Scientist: The target is small ribosomal subunit protein bS6, from the Bacteroidota/Chlorobiota group: MRIRTYESVVVLNAALEDDQIESILKRIEEIITSNGGEILDIDKWGRKRLAYPIQKAKSGYYAIFRFKAPTELIKELERNYRLDENIIRFLTILLDKFALEAIAKKKESAENENSGDSETNNESKE

The starting design is a 78-residue minibinder: QEKFASLELGGKEYEVDREDGRIVLRVDGEEIATPEDVRRVLRELRRIVRALGDPIMARYADVAMFYIELYLRQLEAQ

Predicted structure:
Amino acid sequence: MRIRTYESVVVLNAALEDDQIESILKRIEEIITSNGGEILDIDKWGRKRLAYPIQKAKSGYYAIFRFKAPTELIKELERNYRLDENIIRFLTILLDKFALEAIAKKKESAENENSGDSETNNESKE
Amino acid sequence: QEKFASLELGGKEYEVDREDGRIVLRVDGEEIATPEDVRRVLRELRRIVRALGDPIMARYADVAMFYIELYLRQLEAQ
Repeated sequence: MRIRTYESVVVLNAALEDDQIESILKRIEEIITSNGGEILDIDKWGRKRLAYPIQKAKSGYYAIFRFKAPTELIKELERNYRLDENIIRFLTILLDKFALEAIAKKKESAENENSGDSETNNESKE
Repeated sequence: QEKFASLELGGKEYEVDREDGRIVLRVDGEEIATPEDVRRVLRELRRIVRALGDPIMARYADVAMFYIELYLRQLEAQ
């Protein structure tokens, strides 16, 4: 059984009352801890306008769970996400320092497109 | 077996896992087995993420696509 660090972003229906939102977030936390996981951080970003509606919602409540867990927990966690109609979107990723570093470099290159920092002679490849 | 990424976007479920020392990509439970099909998945995900216009979700989708790109390289190396 491997324990890995994960981050899971969950978007809830923004029309919910604050105590309903807290109840759902608490339930998610309990699913993680009850299945052998350890919460490292819960970042409540709050209500955000969506650029495009999700299930006719124009806003979502964003929460980000960072936790350590065995990989089998992820299947159970996301099964519970799919069953909860108030969770309108979710995304779970493995936190790997090489993946995060590669993404940060990619974003710097995209922001500096006019500088030509990436690929002047097709030299960069993995 | 190890989960690298899981996301539900555009009405489809994307899963990237490591099985038996290799990376595997599944879409709606079906394994994507060719480089051409993996490239199609990457193009579709990029399109969906841009259409969403959600920088928070885009950050996480970028991580998922990184793992899908690793799978593509694995397929191209055999």

Where do they meet?

Colleague: The binder's first strand pairs with the target strand carrying Phe90, Thr92 and Leu94. Its second helix and the preceding loop cover the target's sheet, reaching the target helix around Ile103. Every structure and outcome here is computed, and none is confirmed by experiment.

Scientist: What happens with phenylalanine in place of Glu13, in the binder's second strand?

Colleague: Predicted affinity rises, and this becomes the working design. Glutamate forms a salt bridge with target Arg82, whereas the ring lies against both Arg82 and Phe90, suggesting that this patch rewards nonpolar cover. Contacts along the binder's second helix also shift.

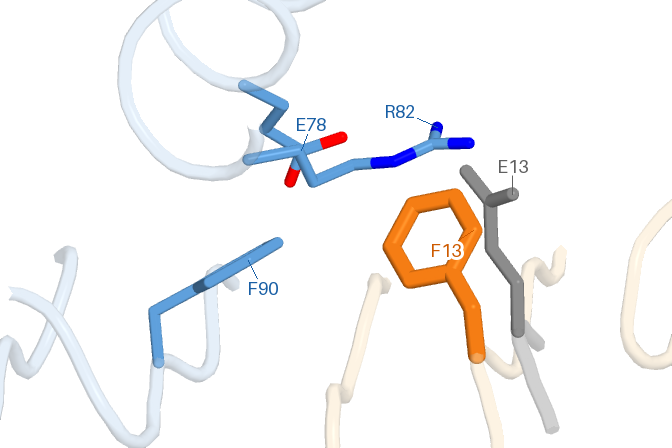
Phenylalanine (orange) in place of Glu13 (gray), with target Glu78, Arg82 and Phe90 in blue. These views use one predicted model apiece and draw its polar contacts as dashes; only those that persist from model to model count as bonds in the text.

Scientist: And methionine in place of Arg59, in the second helix?

Colleague: The ranking hardly moves, so arginine stays. Both side chains rest on target Ile103, and methionine's added contact with Lys106 brings no evident benefit.

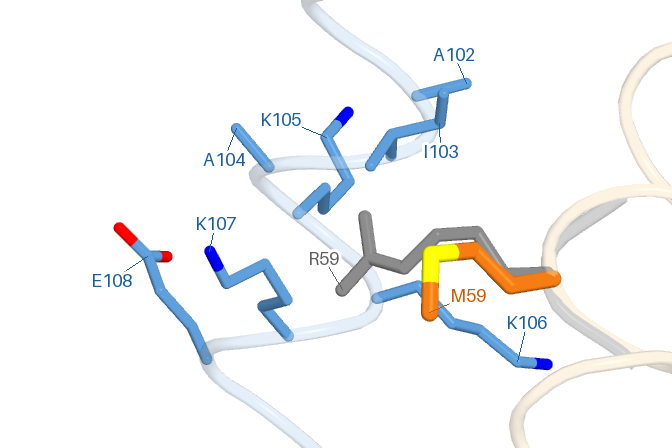
Methionine in place of Arg59, with target Ala102 through Glu108.

Scientist: What about tyrosine in place of Ala5, in the first strand?

Colleague: That variant ranks far worse. Alanine only grazes target Thr92 and Ile93, and with tyrosine the binder cannot be placed reliably. There is probably no room for a ring where the strands pair.

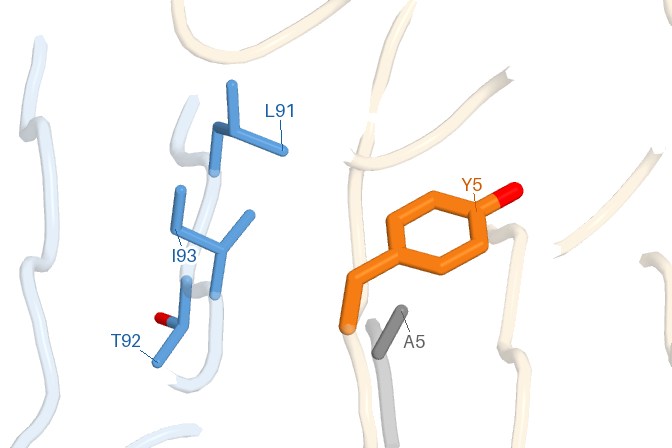
Tyrosine in place of Ala5, with target Leu91, Thr92 and Ile93.

Scientist: Proline in place of Val63, in the second helix?

Colleague: Predicted affinity is about level, and valine remains. Valine touches target Ile93 and Ala99, while proline keeps only Ile93. Proline often disrupts helices, but no clear penalty appears here.

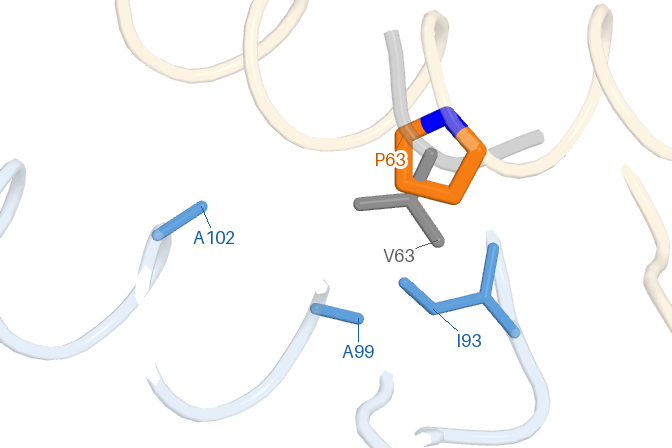
Proline in place of Val63, with target Ile93, Ala99 and Ala102.

Scientist: How does leucine in place of Glu2 fare, early in the first strand?

Colleague: It ranks about the same and is not kept. A salt bridge to target Arg4 gives way to packing against Arg4 and Leu94, perhaps an even trade.

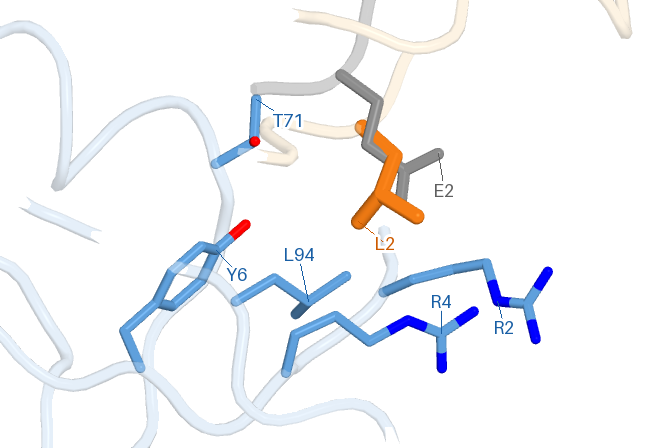
Leucine in place of Glu2, with target Arg2, Arg4 and Leu94.

Scientist: Tyrosine in place of Asp54, in the loop between the helices?

Colleague: Predicted affinity falls sharply. Aspartate sits against target Tyr62 and hydrogen-bonds to it, while the variant has no dependable docked arrangement. The loop may need a small polar residue here.

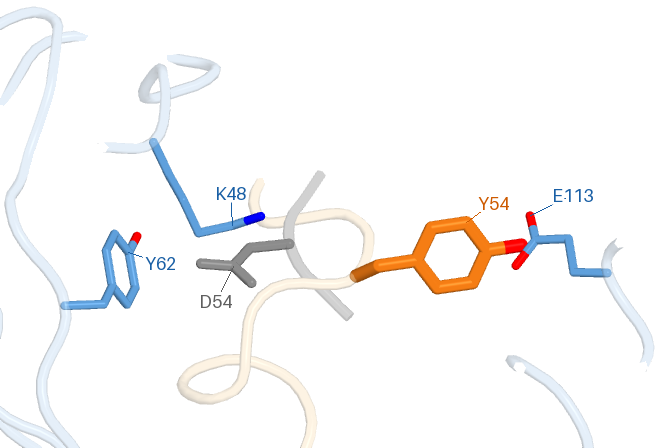
Tyrosine in place of Asp54, overlaid on the earlier design's pose, with target Lys48 and Tyr62.

Scientist: What does glutamate in place of Tyr60 do, in the second helix?

Colleague: It ranks much worse. Tyrosine hydrogen-bonds to target Glu7 and covers Val9, Ile64, Leu91 and Ile93. With glutamate, the binder's placement becomes uncertain. A likely cause is a negative charge beside Glu7, in otherwise greasy surroundings.

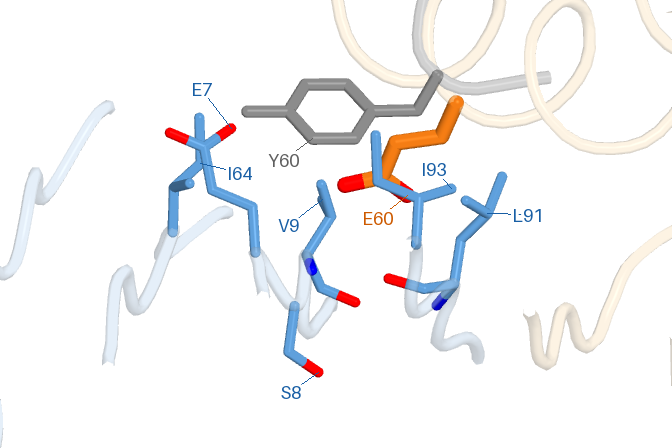
Glutamate in place of Tyr60, overlaid on the earlier design's pose, with target Glu7, Val9, Ile64, Leu91 and Ile93.

Scientist: And phenylalanine in place of Glu8, in the first strand?

Colleague: Predicted affinity rises a great deal, and the mutation joins Phe13 in the working design. The backbone hydrogen bond and packing with target Phe90 persist, and the ring also reaches target Ile88. It plausibly buries hydrophobic surface that glutamate suits poorly.

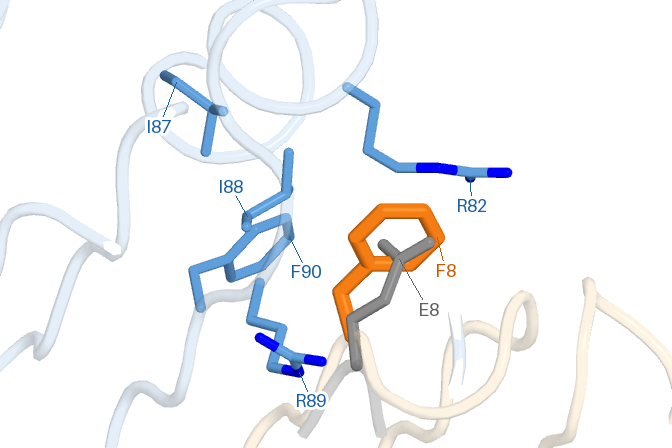
Phenylalanine in place of Glu8, with target Arg82, Ile88 and Phe90.

Scientist: Then glutamine in place of that Phe8?

Colleague: The variant ranks worse, so phenylalanine stays. Glutamine holds on to target Phe90 but loses Ile88, and binder Lys3 loses a hydrogen bond to target Tyr6. This suggests the ring contributes something beyond removing a charge.

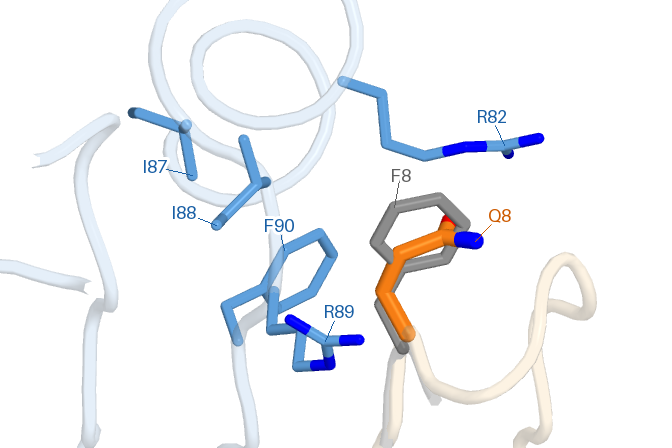
Glutamine in place of Phe8, with target Arg82, Ile88 and Phe90.

Scientist: Next door, tyrosine in place of Leu9?

Colleague: Predicted affinity falls, and leucine is retained. Either residue lies against target Arg89, so the contacts don't explain the drop.

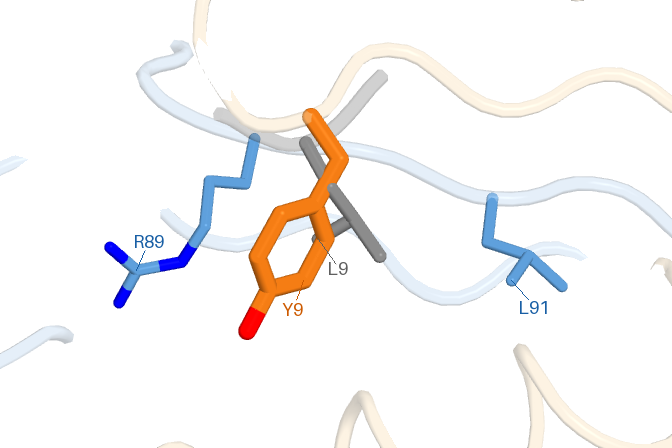
Tyrosine in place of Leu9, with target Arg89 and Leu91.

Scientist: What about arginine in place of Lys3, on the same strand?

Colleague: The ranking is essentially unchanged, and lysine stays. Arginine keeps the backbone hydrogen bond to target Tyr6 and contact with Ile74, but loses the bond to Thr71. Its new salt bridge with target Glu78 may be offset by approaching the positive Lys75.

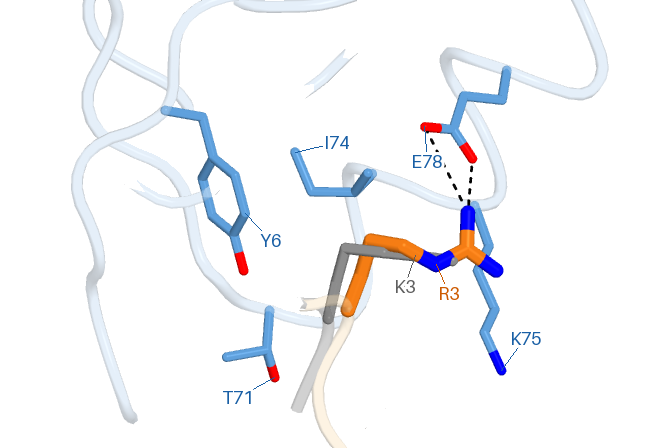
Arginine in place of Lys3, with target Tyr6, Thr71, Ile74, Lys75 and Glu78.

Scientist: Back in the second helix, serine in place of Tyr60?

Colleague: This ranks better and enters the working design. Serine retains the hydrogen bond to target Glu7 and contact with Leu91, giving up the ring's other packing. Meanwhile binder Ile56 reaches target Ile64, and binder Arg59 forms a salt bridge with target Glu7, though near the positive Arg66. Taken with the glutamate variant, this suggests that a neutral hydrogen-bonding group matters more than bulk, and that a small one lets its neighbours settle in.

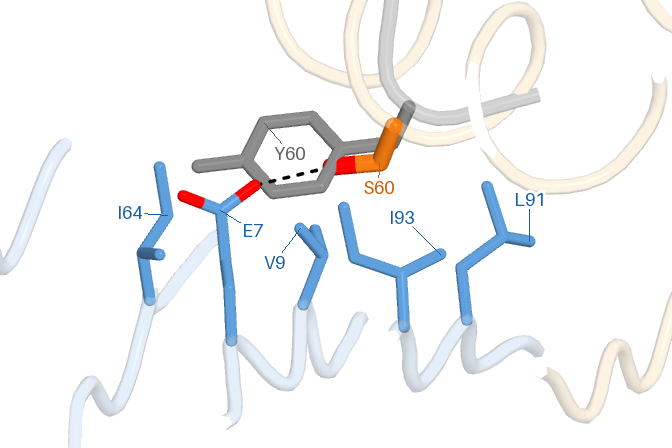
Serine in place of Tyr60, with target Glu7, Val9, Ile64, Leu91 and Ile93.

Scientist: Further along that helix, leucine in place of Asp62?

Colleague: Predicted affinity falls, so aspartate remains. Both touch target Ile103. Among shifts elsewhere, binder Glu15 comes near the like-charged target Glu78, but the contacts give no clear cause.

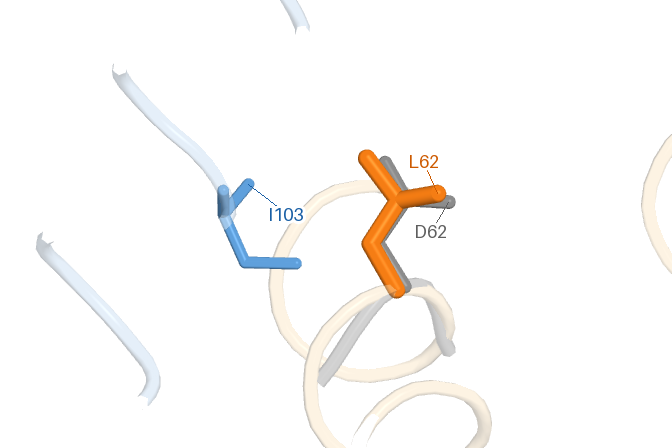
Leucine in place of Asp62, with target Ile103.

Scientist: Glutamate in place of the binder's Ala51, in its first helix?

Colleague: It makes no real difference to the ranking and is left out. Alanine just brushes target Tyr52, and glutamate only skims that residue and the target's own Ala51. The position seems peripheral.

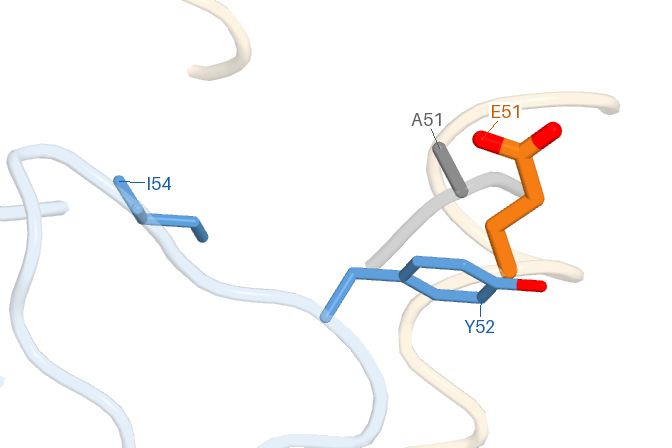
Glutamate in place of binder Ala51, with target Tyr52 and Ile54.

Scientist: How about lysine in place of Arg59, in the second helix?

Colleague: Predicted affinity holds about steady, and arginine stays. Lysine makes no lasting target contact, shedding both the attraction to target Glu7 and the repulsion from Arg66. Those losses may cancel.

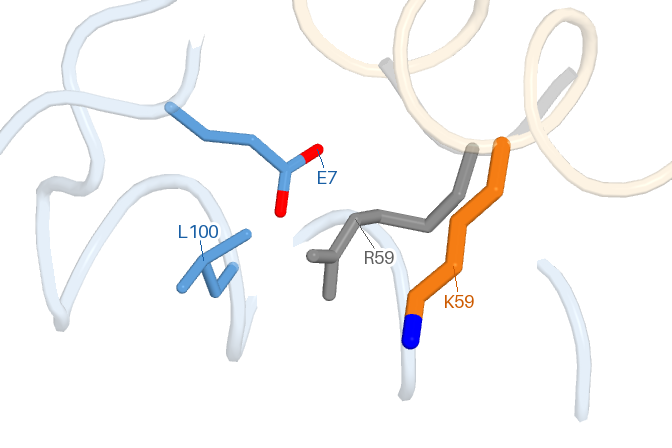
Lysine in place of Arg59, with target Glu7 and Leu100.

Scientist: Phenylalanine in place of Leu52, in the first helix?

Colleague: The two rank alike, so the working design keeps leucine. The ring preserves contact with target Arg89 and adds Leu50, without apparent gain.

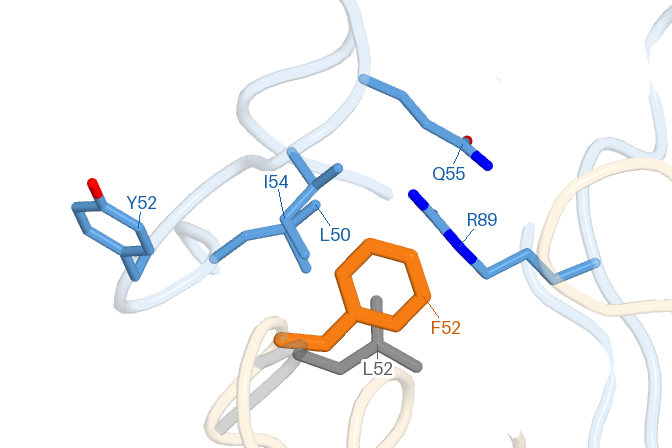
Phenylalanine in place of Leu52, with target Leu50, Tyr52 and Arg89.

Scientist: And glutamate in place of Phe13, restoring the second strand's starting residue?

Colleague: It ranks worse, and phenylalanine stays. The salt bridge to target Arg82 returns, but contact with Phe90 goes, and binder Glu15 sits near target Glu78. Nonpolar cover again appears worth more here than the charge pair.

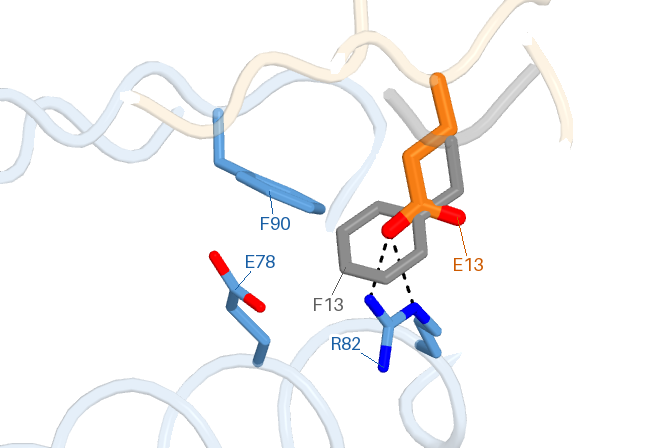
Glutamate in place of Phe13, with target Glu78, Arg82 and Phe90.

Scientist: Which design ranks best overall?

Colleague: The one with phenylalanine in place of both Glu8 and Glu13, and serine in place of Tyr60. It ranks far better than the start, and its interface is confidently predicted.

Its sequence is: QEKFASLFLGGKFYEVDREDGRIVLRVDGEEIATPEDVRRVLRELRRIVRALGDPIMARSADVAMFYIELYLRQLEAQ

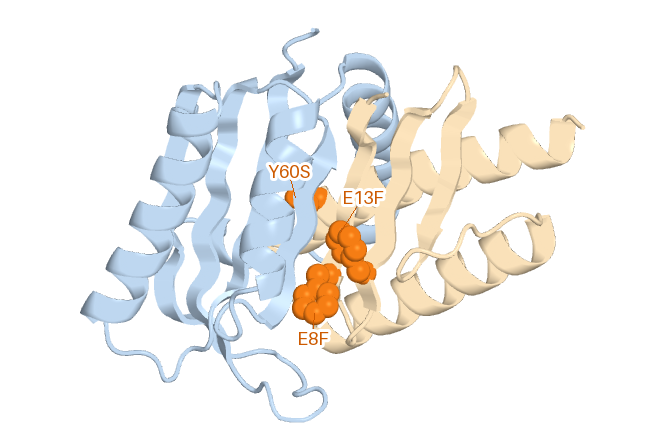
The whole final complex, with the target pale blue, the binder pale orange, and binder Phe8, Phe13 and Ser60 as orange spheres.

Scientist: So what does this target want from a binder?

Colleague: The predictions favor a paired strand, with binder Phe4, Ser6 and Phe8 making backbone hydrogen bonds to target Leu94, Thr92 and Phe90. They favor aromatic rings at binder positions 8 and 13, covering target Ile88, Phe90 and Arg82. Across the sheet, they prefer aspartate at binder position 54, bonded to target Tyr62, and a small, neutral hydrogen-bonding residue at 60, facing target Glu7. Binder Ile56, Met57, Val63, Phe66 and Tyr67 supply the surrounding nonpolar packing.

On the binder, the predictions argue against tyrosine at 5, 9 or 54, glutamate at 8, 13 or 60, glutamine at 8 and leucine at 62. The mutations at 2, 3, 51, 52, 59 and 63 change little, so an extra contact alone need not raise predicted affinity.